The target is an IS200/IS605 family transposase from Actinomycetes.

Target sequence: MAESQGIRTGRHCVFAMHVHLVFVTKFRHKVFADRHLTRMEAIMRDVCTDFEAELVEFNGENNHVHLLVNFPPKVAVARLVNSLKGVSSRRLRQEFPDLVHHYYRANKLWSGSYFAGSVGGAPLSVVKQYIEQQNRPGQGTARAQRPSQRGPSPPA

Starting minibinder sequence: QTLKDLDLSPKNFQELLKALSTVMSEYYSLIINGGKKVNLKKAKKKIKKKMKKAIKKLSFASRLSKKDKKILKDFVENGLDAFYEQIYDFFVLN

All structures and binding outcomes described here are computed predictions, not measurements.

What does I87Q, in the binder's third helix, do to the starting design?

Prediction: The variant is predicted to bind far worse. I87 rests against the target's F115, and with glutamine there, the binder can no longer be placed reliably. A polar amide is probably a poor replacement for a hydrocarbon beside that aromatic ring. The starting design remains the incumbent, the best design so far.

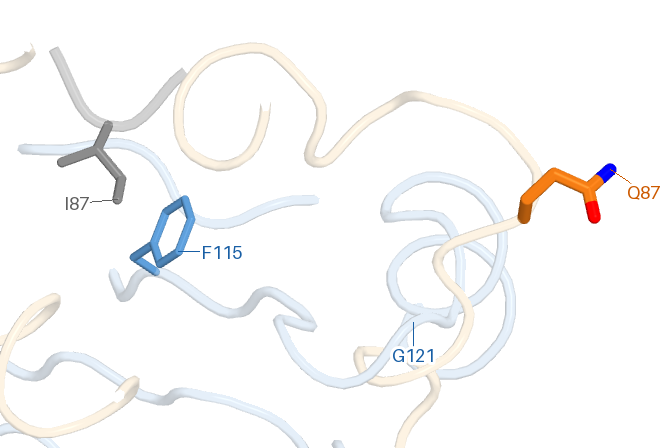
I87Q near target F115 and G121, overlaid on the earlier pose, with the old side chain gray, the new one orange and target residues blue. In every panel, a dashed line is a polar contact in that particular model; the text follows the consensus of the predictions, so the two can differ.

How does P10Y, in the first helix, compare?

Prediction: Predicted binding stays about the same. P10 has no consistent target partner, whereas tyrosine forms a hydrogen bond with the target's N70. Elsewhere, binder S21 loses touch with target E57. A new hydrogen bond need not bring a net gain, and proline stays.

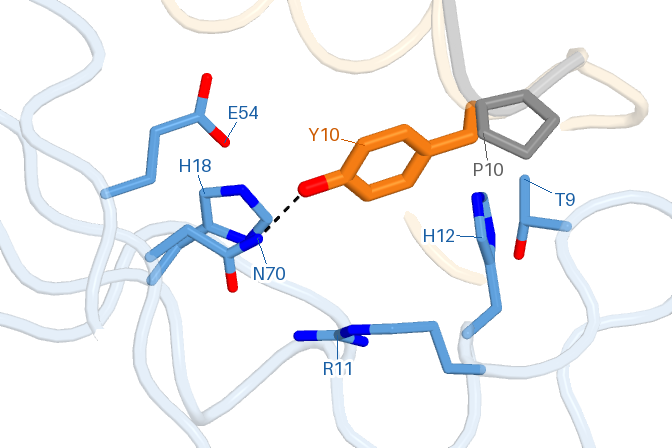
P10Y with target T9, R11, H12, H18, E54 and N70.

What happens with K18Q, further along that helix?

Prediction: This substitution is predicted to weaken binding. K18 lies against the target's V56, while the glutamine variant has no dependable placement. Lysine's long hydrocarbon stem may cover the valine better, and its charge may suit the nearby target E57. The incumbent keeps K18.

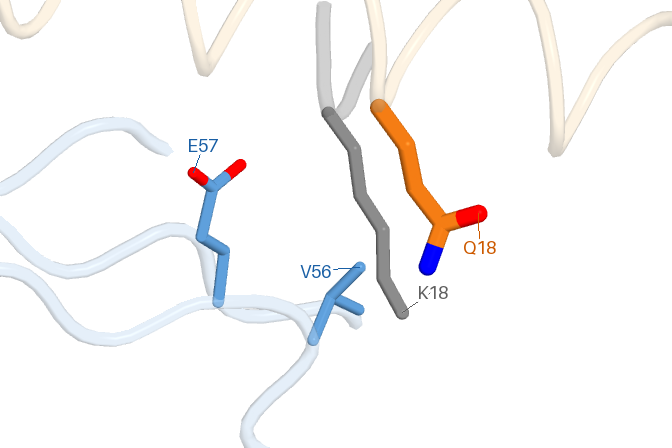
K18Q beside target V56 and E57.

Does L80P, in the third helix, make a difference?

Prediction: The variant is predicted to bind about as well as the incumbent. Neither residue touches the target consistently here. Proline often disrupts helices, and the contacts do not explain why it is tolerated. Leucine is retained.

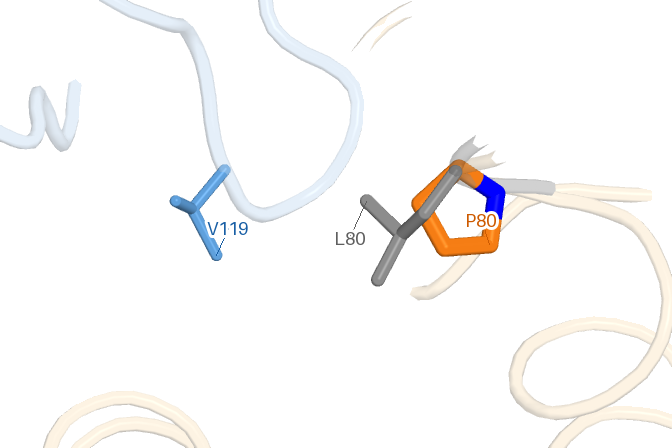
L80P near target V119.

What about F75V, also in the third helix?

Prediction: F75V is predicted to strengthen binding. F75 leans on the target's V119. The smaller valine gives up that contact, and binder F83 reaches V119 instead. Removing the bulky ring may let this target loop settle against F83. The variant becomes the incumbent.

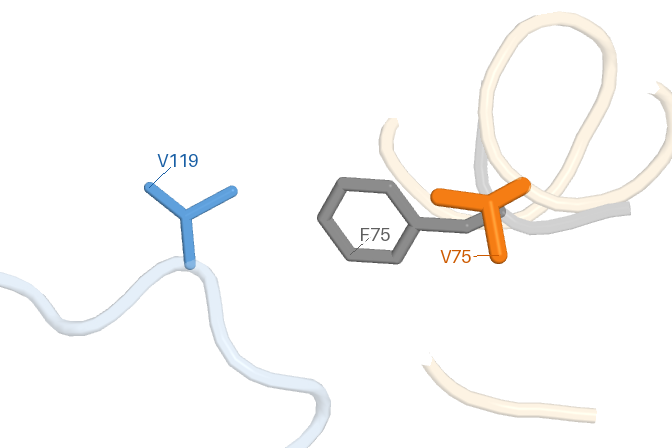
F75V near target V119.

How does the new incumbent respond to Q86M in the same helix?

Prediction: Binding is predicted to weaken sharply. Q86 touches the target's V126, whereas methionine meets target F115 and Y130, and the binder shifts. Binder S25 and Y28 come up against target H66 and F115, respectively, but S25 loses its hydrogen bond to target N59. The hydrophobic methionine may draw the binder into a poorer overall fit. Glutamine stays.

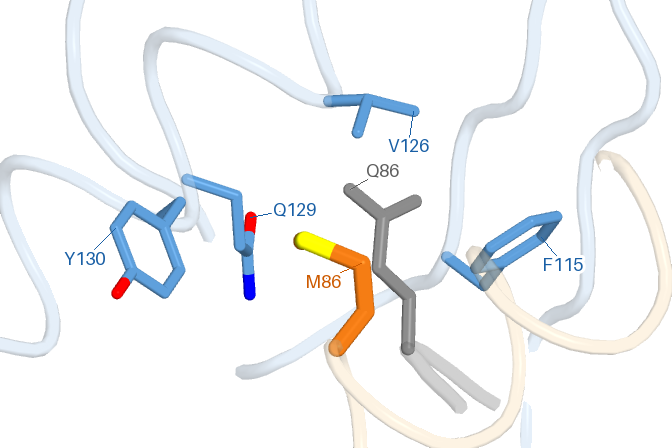
Q86M with target F115, V126, Q129 and Y130, the old binder overlaid on the new pose.

What comes of Y28F, which removes a hydroxyl from the first helix?

Prediction: The variant is predicted to bind better. Y28 sits against the target's V22 and H66 and hydrogen-bonds to its H20. Phenylalanine loses that bond, keeps V22 and H66, and adds target F115. Meanwhile, binder L80 gains contact with target V119, and binder M24 leaves H20. This largely nonpolar patch seems to suit a plain ring better than one bearing a hydroxyl. Y28F joins F75V in the incumbent.

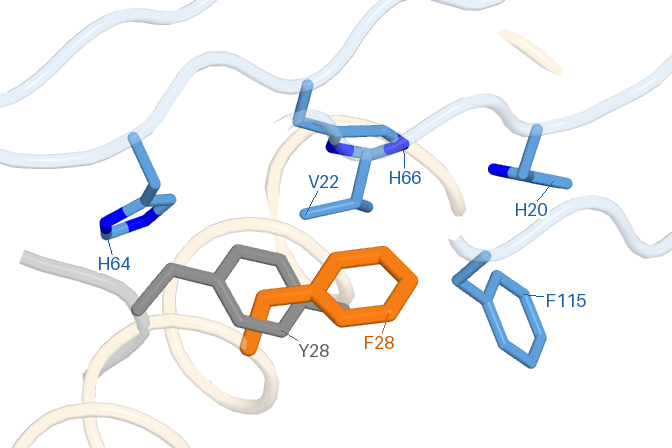
Y28F among target H20, V22, H64, H66 and F115.

And T22R, which adds a positive charge to the first helix?

Prediction: It is predicted to strengthen binding. T22 has no regular contact with the target, but the longer arginine lies along target E57 and forms a salt bridge with it. The binder shifts, bringing its P10 to target I7 and its M24 to target H66, while its L3 leaves target G120. Charge pairing is the likeliest source of the gain, though the shift may contribute. T22R is carried forward.

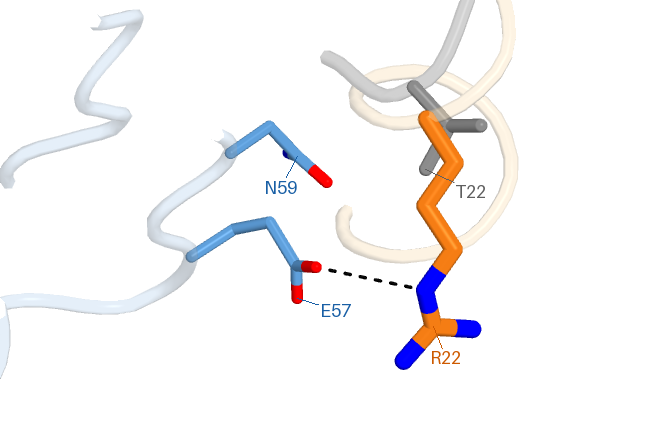
T22R beside target E57 and N59.

What does S29H do in the same helix?

Prediction: Modelled binding is essentially unchanged. Serine already hydrogen-bonds to the target's E61, and histidine does so too while also resting against it. The binder shifts, its P10 leaving target I7 and its M24 trading target H66 for H20. Either polar side chain appears adequate here, and the incumbent keeps serine.

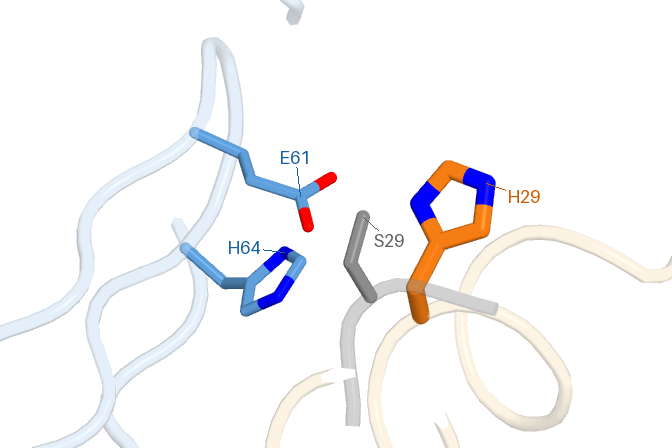
S29H beside target E61 and H64.

What if V75F restores the original third-helix residue in this newer background?

Prediction: The variant is predicted to bind worse. Phenylalanine regains the contact with target V119 that valine lacks, but binder P10 and M24 lose target I7 and H66, respectively. Both comparisons at this position favor valine, suggesting that the large ring makes its own contact at a cost to the fit elsewhere. V75 stays.

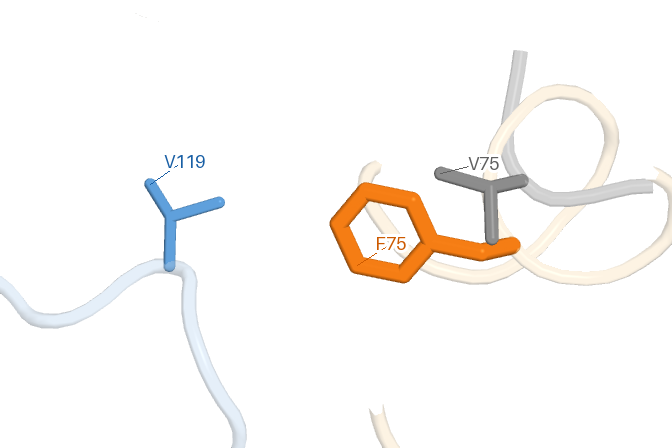
V75F near target V119.

How does I32H, in the first helix, fare?

Prediction: It is predicted to weaken binding greatly. I32 nestles against the target's H64, and a backbone hydrogen bond links it to target R28. With histidine, the binder's placement becomes uncertain. A flat, more polar ring probably cannot fill the space as isoleucine's branched hydrocarbon does. The incumbent stands.

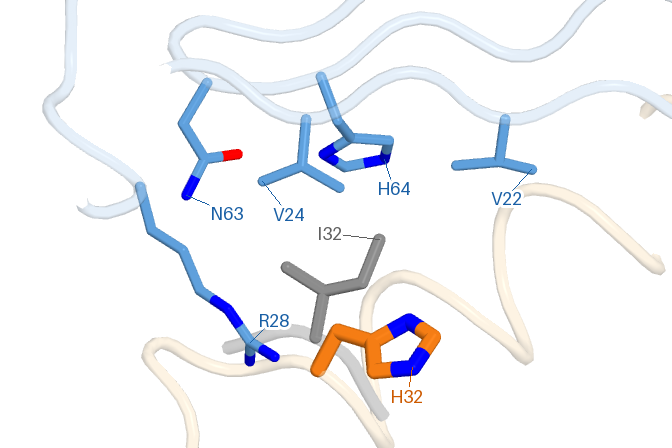
I32H overlaid on the earlier pose, with target V22, V24, R28, N63 and H64.

What is the effect of F28E, in the same helix?

Prediction: This variant is predicted to bind much worse. F28 touches the target's V22, H66 and F115, and no reliable arrangement of the complex emerges with glutamate. The substitution removes the ring and would put a charge in mostly nonpolar surroundings. The order of phenylalanine, then tyrosine, then glutamate suggests that polarity is costly here. F28 is kept.

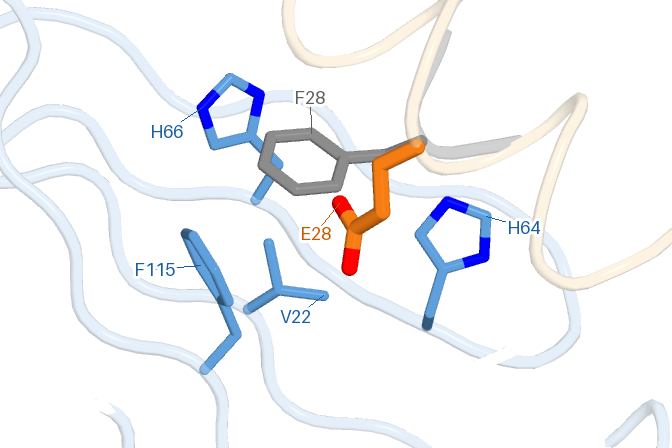
F28E overlaid on the earlier pose, with target V22, H64, H66 and F115.

What about I32T, which puts a smaller branched residue in the first helix?

Prediction: Binding is predicted to be far weaker. The complex is too uncertain to say what becomes of isoleucine's contacts with target H64 and R28. Threonine branches at the same carbon as isoleucine, but it is shorter and carries a hydroxyl. Together with I32H, this points to a need for well-fitting hydrophobic bulk. I32 stays.

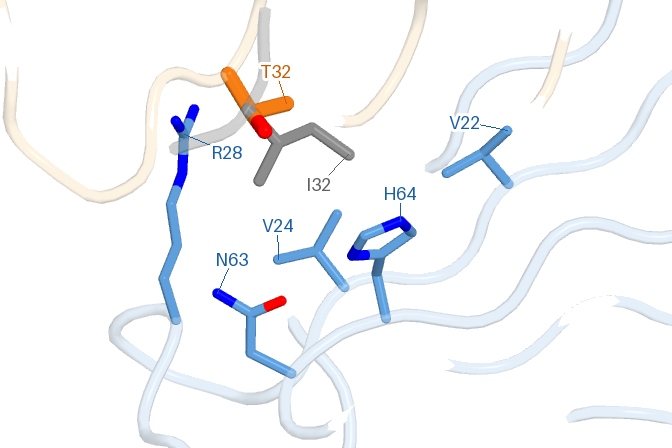
I32T overlaid on the earlier pose, with target V22, V24, R28, N63 and H64.

What follows from F91D, in the third helix?

Prediction: The substitution is predicted to weaken binding severely. F91 lies against the target's V22, V24 and F115, with a backbone hydrogen bond to target R28. Aspartate holds no lasting contact, and the binder adopts a different pose. A short, charged side chain presumably cannot cover this hydrophobic patch. The incumbent keeps F91.

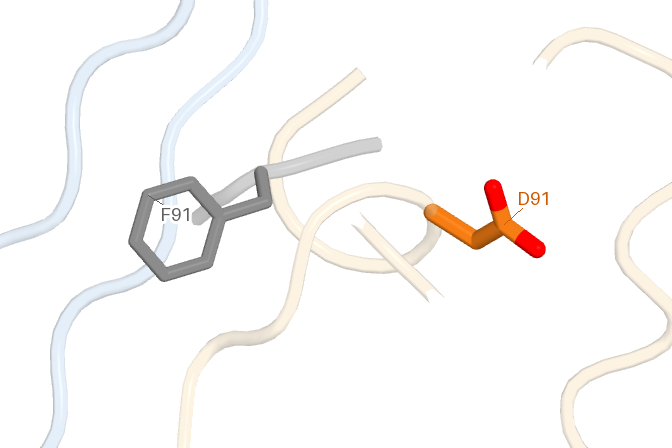
F91D, with the old binder overlaid on the new pose and no target residue near enough to draw.

How does S21T, which adds a methyl group in the first helix, turn out?

Prediction: The variant is predicted to bind far worse. S21 fits against the target's E57 and L68, while threonine keeps L68 and exchanges E57 for target H20. Binder S25 gains packing against target H66, but binder P10 and F83 lose target I7 and V119, respectively. The methyl may crowd a tight spot, although the contacts alone do not explain so large a drop. Serine is retained.

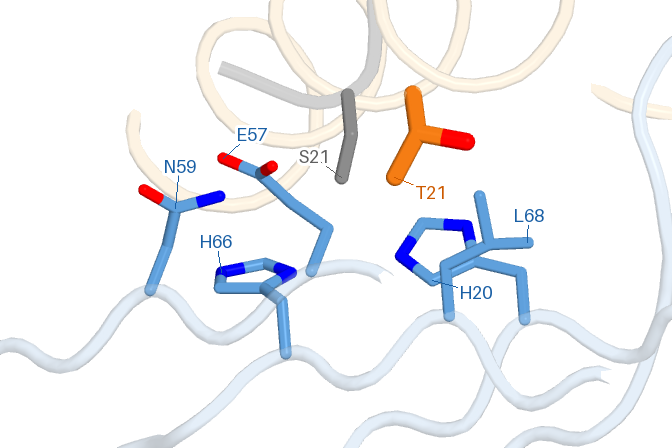
S21T among target H20, E57, N59, H66 and L68.

The best design of the series carries T22R, Y28F and F75V. It is predicted to bind far better than the starting design, and its interface is modelled with confidence.

Final sequence: QTLKDLDLSPKNFQELLKALSRVMSEYFSLIINGGKKVNLKKAKKKIKKKMKKAIKKLSFASRLSKKDKKILKDVVENGLDAFYEQIYDFFVLN

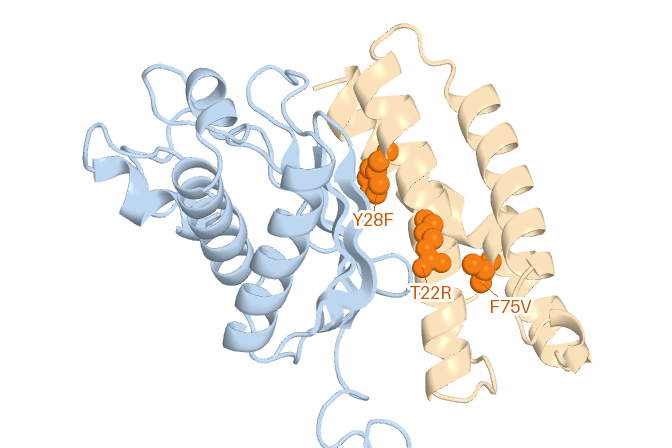
The final complex, with the target pale blue, the binder pale orange and the side chains that differ from the start as orange spheres.

What does this target want from a binder? The predictions favor hydrophobic side chains from the first and third helices over the target's strands, around V22, V24, H64 and F115. On the binder, that means phenylalanine at 28 and 91 and isoleucine at 32 and 87. Binder F83 and F90 also touch target F115, though neither is varied here.

Along the first helix, the predictions favor long, positive side chains at 18 and 22, near target V56 and E57, and a small serine at 21. Binder Q14, S25 and N33 supply hydrogen bonds whose importance is untested, and either serine or histidine at 29 can pair with target E61. In the third helix, valine is preferred to phenylalanine at 75, and glutamine to methionine at 86.

The predictions argue against polar or charged replacements at binder positions 28, 32, 87 and 91, and against extra bulk at 21 or 75. They also caution against adding a contact for its own sake, since a side chain that touches more of the target can still leave the whole binder fitting less well.